A phenylalanine on a hydrophobic helix lies at the heart of this binding site, flanked by more phenylalanines and isoleucines and ringed by lysines. It belongs to the target, a bacterial transcriptional regulator (or possibly one domain of it), and the binder is a helical minibinder of 82 residues. All structures and binding outcomes described here are computer predictions, not measurements.

Target sequence: MASQNSDEFLVERTTIVKAEASVVFALINDFHQWTQFSPWEGLDPAMQRTYAGPDAGVGASYAWAGNKKAGSGSMVITESVPDERVVLDLAFLKPFKAQNVTTFLISPTAGASPNAGEVQVTWKMTGKKNLFFKIFGFIFSMDKLVGKDFEKGLSQLKAAAEKG

Starting binder sequence: SLRGALQELVRELRAHPQAVAKDMTERMENFHDYLIETLKDAREKSGDENDPKVVEIRTMKQKFEIRQGITLEIIKIELALQ

Predicted structure:
């Protein structure tokens, strides 16, 4: 069990997806596919998207800028292990600035065979509490604020991957 | 603690007054705008100022504004003492 000190935050949500790991991985590993599941899509029809680096995998970069609901931020994939894991640096800019490490884990469901067409997908985010968070964090929970977005995103990822 | 966080703010302002002031002010403005918009949306959705969701967000905004005021005064004082 990794210990969490008072200077760090953790948000983690998990869902079960009835699809092959490769289908889920392909959606996460390519930012062009995020329009199918990102919880920040659909909140601003005029949202700006910028893509840089490789199309997918390590070094792929994505930035979004929208209205106050969609917010703005950027992501860079720093680790990509086929069918198992995508790690990215995520920088929120609005409504609040935060730097974090975000991990998508794709793993077998407990008690299921590897060939069951079903995987567990975990969206995990960790980072250091900044000074703004230390002063104003009493009015919100990072887990509540961001966790709901993760739940929405995982539900949409499940739907996209299970298509049909 | 709030005391510890505000002491850290003073230390940061003394080391990098303009950068820290700009960064903190921008963060506070962005989050305040978010709370204003979130409250507006909740009011439009419910149509009732006494709806529990509207009350929750309004209370959150009020609490934020109090601490924002304290933080802005600290920034103002530390910049003036430069």
């Amino acid at each position: 069990m990794a210990s969490q000190n008072s200077d760090e935050f953790l948000v983690e949500r998990t869902t079960i997806v009835k699809a092959e790991a490769s289908v889920v991985f392909a959606l996460i590993n390519d930012f062009h596919q995020w329009t199918q599941f990102s919880p920040w899509e659909g909140l601003d029809p005029a949202m700006q998207r910028t893509y840089a680096g490789p199309d997918a995998g390590v070094g792929a970069s994505y930035a979004w800028a929208g209205n106050k609901k969609a917010g703005s931020g950027s992501m860079v994939i720093t680790e990509s292990v086929p069918d198992e894991r995508v790690v990215l640096d995520l920088a929120f800019l609005k409504p609040f600035k935060a730097q974090n490490v975000t991990t998508f884990l794709i793993s077998p469901t407990a008690g299921a065979s590897p060939n069951a067409g079903e995987v567990q997908v975990t969206w995990k985010m960790t980072g250091k509490k900044n000074l703004f968070f230390k002063i104003f964090g009493f009015i919100f929970s990072m887990d509540k604020l961001v966790g709901k977005d993760f739940e929405k995103g995982l539900s949409q990822l499940k739907a996209a991957a299970e298509k049909g | 603690s709030l005391r510890g966080a505000l002491q850290e703010l003073v230390r940061e302002l003394r080391a990098h007054p303009q950068a820290v002031a700009k960064d903190m002010t921008e963060r506070m403005e962005n989050f305040h705008d978010y709370l204003i918009e979130t409250l507006k949306d909740a009011r439009e959705k419910s149509g009732d100022e006494n709806d529990p969701k509207v009350v929750e967000i309004r209370t959150m905004k009020q609490k934020f504004e109090i601490r924002q005021g304290i933080t802005l005064e600290i920034i103002k004082i530390e910049l003036a003492l430069q």

That phenylalanine is target F132, which the starting binder contacts through M24, R27, M28 and F31 on helix 2 and F64 on helix 3. Binder helix 1 covers target L131, K134 and I135. Around the edge, binder E8 forms a salt bridge with target K134, D23 and E26 with K97, and E56 with K144. Each trial is built on, and compared with, the best design so far, called the working design.

Trial 1 makes D41->N in binder helix 2, where the aspartate has no steady contact with the target. The mutation is predicted to be inconsequential for binding. N41 rests against target K69, while binder M60 and F64 gain contact with target F140. Elsewhere contacts lapse, including that of binder Y34 with target L145. These gains and losses may simply offset one another, and the mutation is not kept.

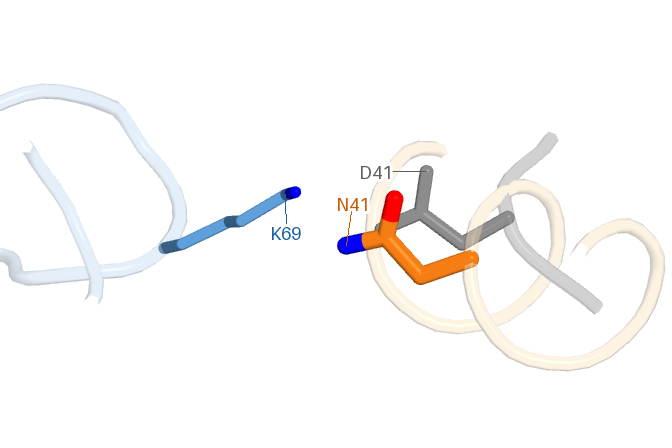
D41->N beside target K69, with the old side chain in gray, the new one in orange and the target in blue. In every panel, a dashed line is a polar contact in that particular model; the discussion ignores those that don't recur across predictions.

Trial 2 combines E12->D + N30->I. Binder E12, in helix 1, only grazes target L131, and N30, in helix 2, is just within reach of target P95. The modelled complex is about as tight as that of the working design. D12 remains marginal, I30 settles against target F96, and binder Y34 loses target L145. The added hydrophobic contact at this loop brings no evident net gain, and neither mutation is retained.

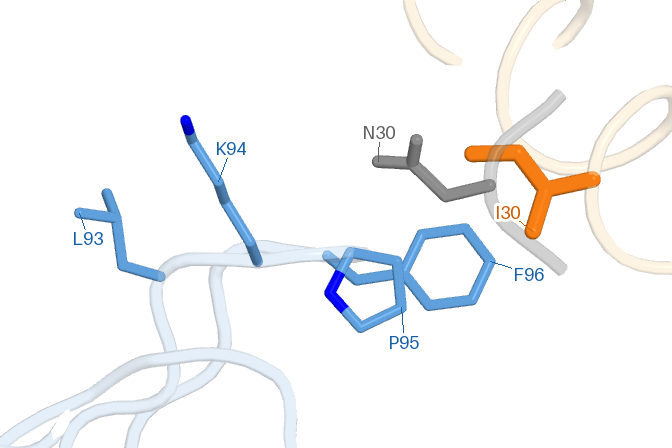
N30->I next to target L93, K94, P95 and F96.

Trial 3 tests R27->Q in helix 2. The arginine lies against target K97 and F132 and forms a hydrogen bond to the K97 backbone. According to the structural model, the mutation increases binding. Q27 preserves these interactions, and binder M60 gains contact with target F140. A likely explanation is that glutamine does the same job without holding a positive charge next to a lysine. This variant becomes the working design.

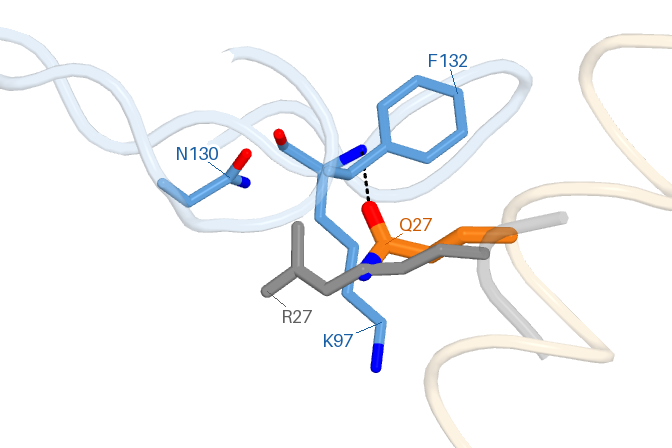
R27->Q among target K97, N130 and F132.

Trial 4 introduces D23->S, a helical turn away, where the aspartate forms a salt bridge with target K97. The variant is expected to bind less tightly than the working design. Serine scarcely reaches K97, and the distant bridge between binder E56 and target K144 also disappears. New contacts, such as binder M24 with target I135, evidently do not compensate. K97 appears to favor an acidic partner here, so D23 stays.

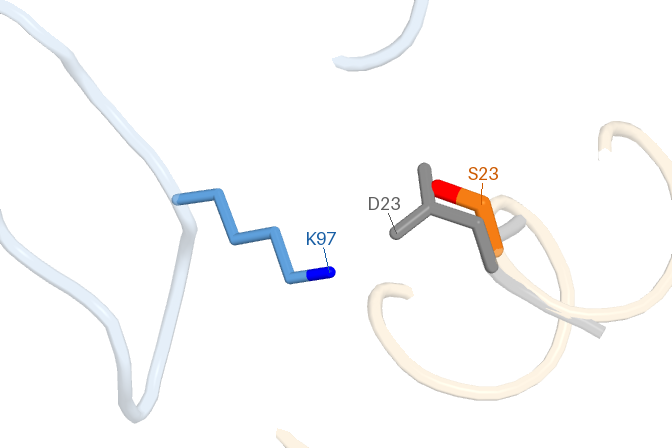
D23->S near target K97.

Trial 5 returns to position 27 with Q27->A, replacing the glutamine that contacts target F132 and K97 and hydrogen-bonds to the K97 backbone. The mutation is predicted to lower affinity. Alanine still touches F132 but loses K97 entirely. Binder F31, E56 and M60 also lose their respective contacts with target L145, K144 and F140. Since alanine is as uncharged as glutamine, the position probably needs enough length to reach K97 as well. Q27 is retained.

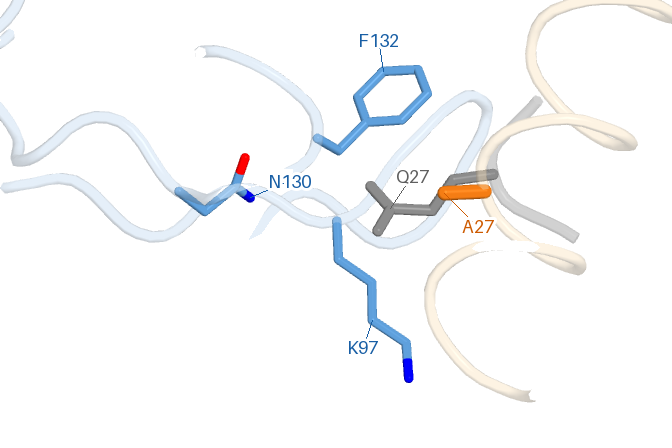
Q27->A with target K97, N130 and F132.

Trial 6 pairs L9->H + D41->N. Binder L9, in helix 1, sits against target L131 and I135, and in the current working design D41 forms a salt bridge with target K69. Set against the working design, the variant has about the same computed affinity. Histidine keeps both of the leucine's partners, whereas N41 makes no steady contact and binder Q27 loses its hydrogen bond to the target K97 backbone. Neither that bond nor the K69 bridge seems essential, although opposing effects of the mutations cannot be excluded. Both are set aside.

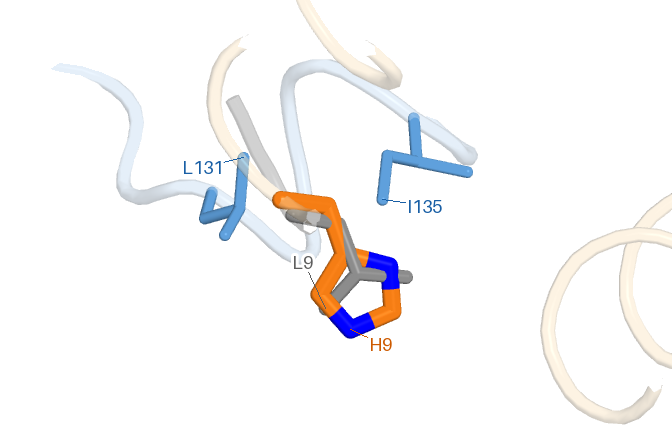
L9->H against target L131 and I135.

Trial 7 makes M28->K + F64->Y. Binder M28 in helix 2 and F64 in helix 3 both contact target F132 and F136, and F64 also reaches I139. The pair is predicted to be harmful to binding. The new side chains keep the same partners and binder Q68 gains target F136, but binder A5 loses target I135, M24 loses L131, and Q27 loses its backbone hydrogen bond. Placing a charge and a hydroxyl in this nonpolar patch probably carries a cost in displaced water, though the share of each is unknown. The working design is unchanged.

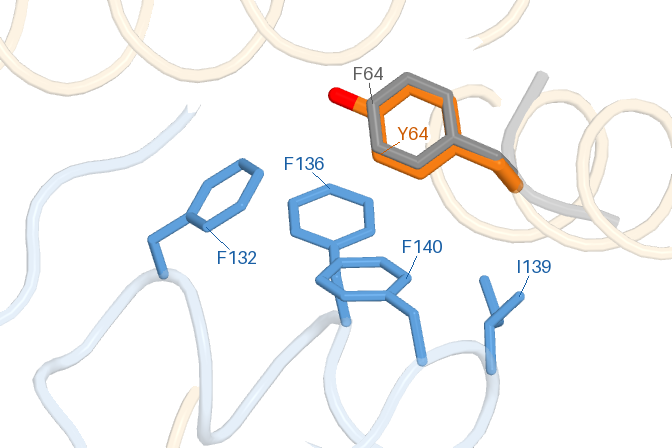
F64->Y among target F132, F136, I139 and F140.

Trial 8 combines L9->R + Q68->N. The leucine covers target L131 and I135, while Q68, in helix 3, only brushes target F136. The modelled complex is weaker than that of the working design. R9 leaves L131, lies along target K134 and I135, and hydrogen-bonds to the K134 backbone, while N68 stays marginal. Binder E12 gains a salt bridge with K134, but A5 loses K134 and I135, and E8 loses L131. A long, positively charged side chain may unseat helix 1 from its hydrophobic patch, although this trial does not isolate the arginine. Neither mutation is adopted.

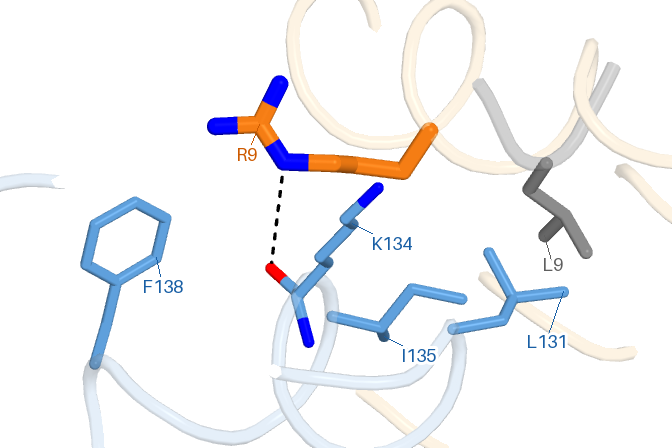
L9->R with target L131, K134, I135 and F138, showing the old binder superimposed on the new pose.

Trial 9 changes the same leucine alone, with L9->M, again opposite target L131 and I135. In the model, binding is essentially unaffected. Methionine touches both residues, and no other contacts change. Together with the histidine variant, this suggests that the position accepts various largely uncharged side chains able to cover the same patch. L9 remains in place.

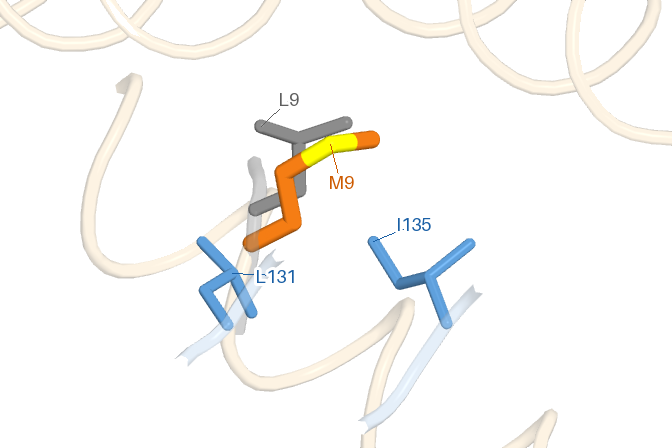
L9->M facing target L131 and I135.

Trial 10 tests E8->S + F31->P. Binder E8 contacts target L131 and forms a salt bridge with K134, and F31 nestles among target F96, F132, F140 and L145. The variant is expected to bind more weakly than the working design. S8 gives up the bridge and is left at the fringe of L131, while P31 keeps only F96 and F132. Binder Q27 shifts its hydrogen bond to target N130, and binder E56 and M60 lose target K144 and F140. Proline cannot fill the space of an aromatic ring and may distort helix 2, but the lost bridge at position 8 could contribute too. The pair is discarded.

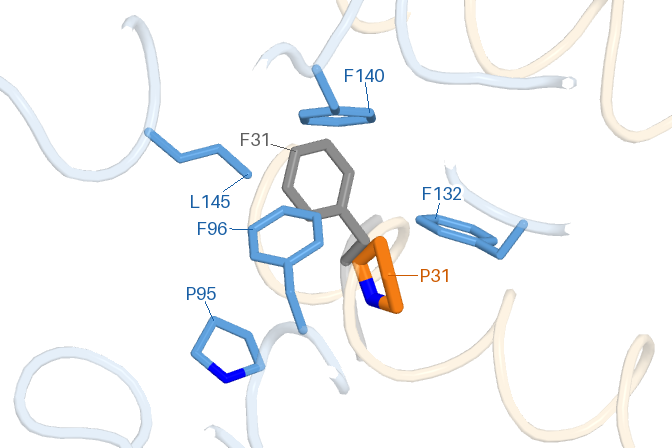
F31->P amid target P95, F96, F132, F140 and L145.

Trial 11 makes N30->W, at an asparagine that now rests on target P95. The mutation is computed to be affinity-lowering. Tryptophan contacts target K68, P95 and F96 and hydrogen-bonds to the K68 backbone. Meanwhile binder Q27 leaves target K97 for F96 and N130, and binder F31 loses F96. The bulky ring seems to win its contacts by displacing its neighbors, which the smaller isoleucine of trial 2 did not do at these positions. The mutation is not carried forward.

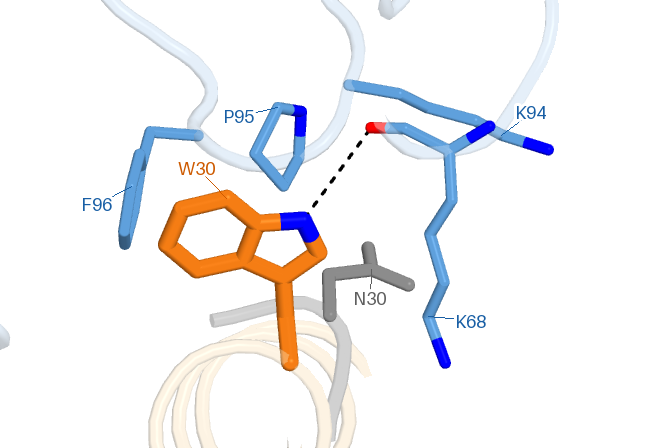
N30->W beside target K68, K94, P95 and F96.

Trial 12 combines A5->Y + N30->D. Binder A5, in helix 1, touches target K134 and I135, and N30 touches target P95. Compared with the working design, the variant is predicted to bind more tightly. Y5 keeps the alanine's partners while offering them a larger surface. D30 retains P95 and adds a salt bridge with target K94, supplying a complementary charge with little change in size. Either mutation or both could account for the gain, as neither is tested alone. Both enter the working design.

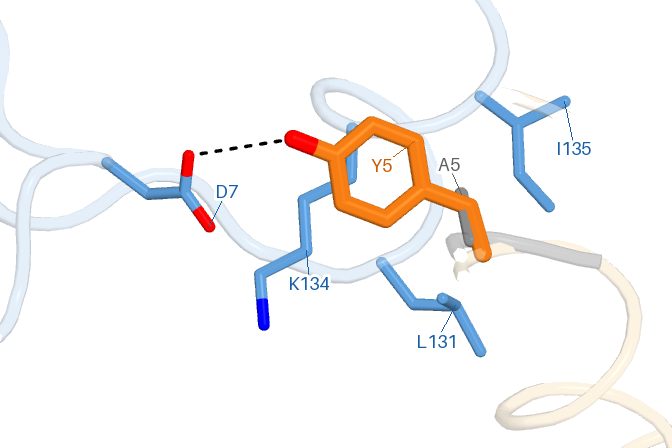
A5->Y with target D7, L131, K134 and I135.

Trial 13 introduces T71->V in helix 3, where the threonine lies at the very edge of target I135 and F136. The predicted effect on binding is negligible. Valine, similar in shape but lacking the hydroxyl, makes firmer contact with F136. That contact is presumably too peripheral to matter, and T71 is kept.

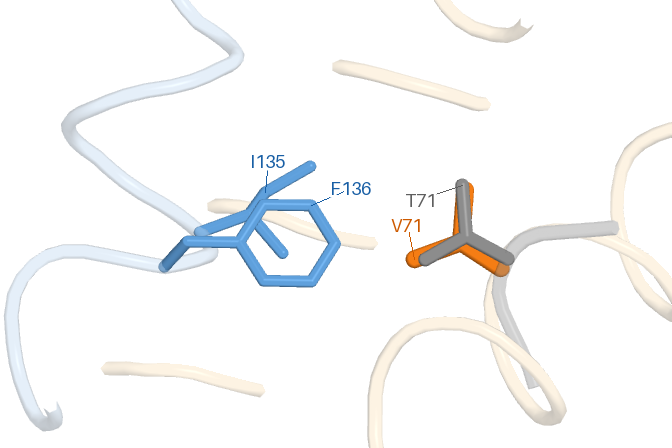
T71->V near target I135 and F136.

Trial 14 makes K63->R in helix 3, at a lysine that leans on target I139. The modelled complex holds together about as tightly as the working design's. Arginine contacts target F138 instead. One long, basic side chain thus trades a hydrophobic neighbor for another, in what is probably an even exchange. The working design keeps K63.

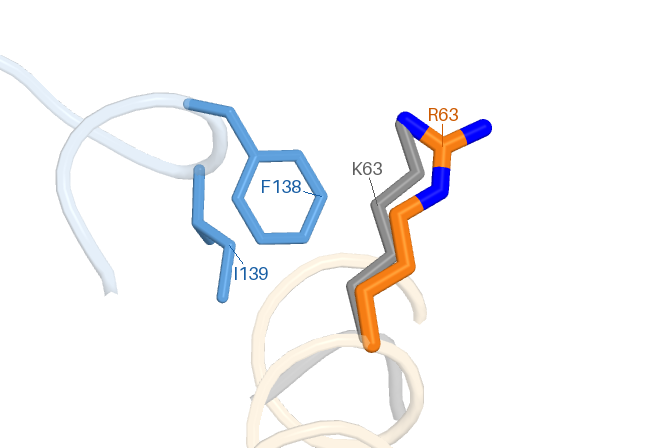
K63->R alongside target F138 and I139.

Trial 15 pairs A15->E + Q68->M. Binder A15, in helix 1, has no steady target contact, and Q68 only skims target F136. According to the model, the pair leaves binding about the same. E15 finds no stable partner, while M68 settles onto F136. As with valine at position 71, extra nonpolar contact on this side of F136 appears to add little. Neither mutation is kept.

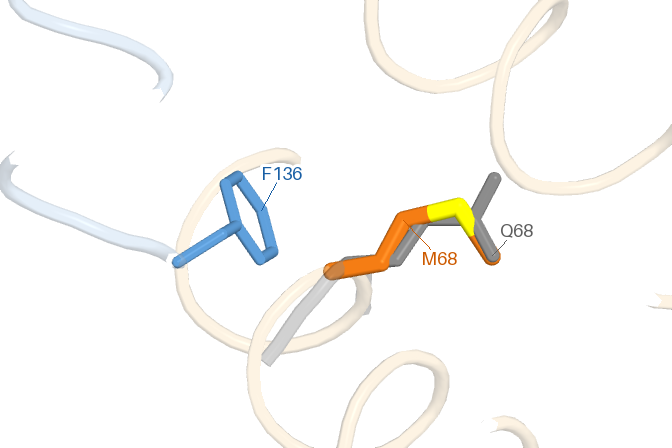
Q68->M next to target F136.

The best design overall is that of trial 12, which carries A5->Y + R27->Q + N30->D. It is predicted to bind far better than the starting design, and its interface is modelled with confidence.

Final binder sequence: SLRGYLQELVRELRAHPQAVAKDMTEQMEDFHDYLIETLKDAREKSGDENDPKVVEIRTMKQKFEIRQGITLEIIKIELALQ

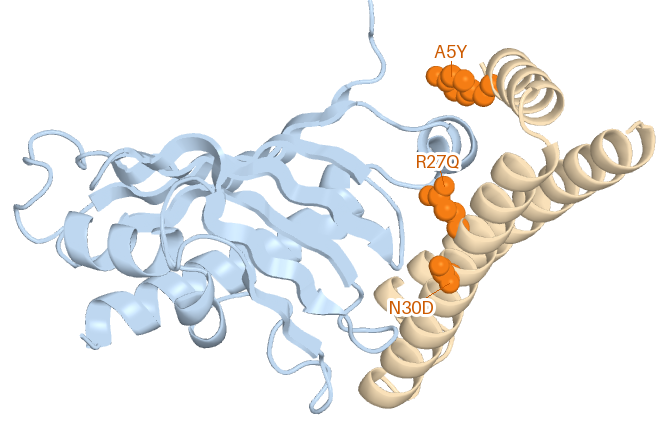
The whole final complex, with the target in pale blue, the binder in pale orange and the side chains that differ from the start as orange spheres.

The predictions favor a binder that covers the target's hydrophobic patch with nonpolar side chains. Binder M24, M28, F31, M60 and F64 form this core against target F132, F136, I139 and F140, with F31 also reaching F96 and L145. On helix 1, Y5, L6 and L9 cover target I135, and position 9 tolerates methionine or histidine. Binder R67 hydrogen-bonds to the I135 backbone, though its importance is untested.

At the lysine-rich rim, the predictions favor acidic or neutral polar side chains. Position 23 does better with aspartate than serine opposite target K97, and position 27 does better with glutamine than with arginine or alanine, even though the final model lacks its backbone hydrogen bond. Binder E8, D30, D33 and E56 pair with target K134, K94, K68 and K144, respectively, while the bridge from D41 to target K69 appears dispensable.

The predictions argue against tryptophan at position 30 and, on the evidence of paired mutations only, against proline at 31, arginine at 9, and added charge or polarity at 28 and 64. They show little reward for extra hydrophobic contact at 68 or 71.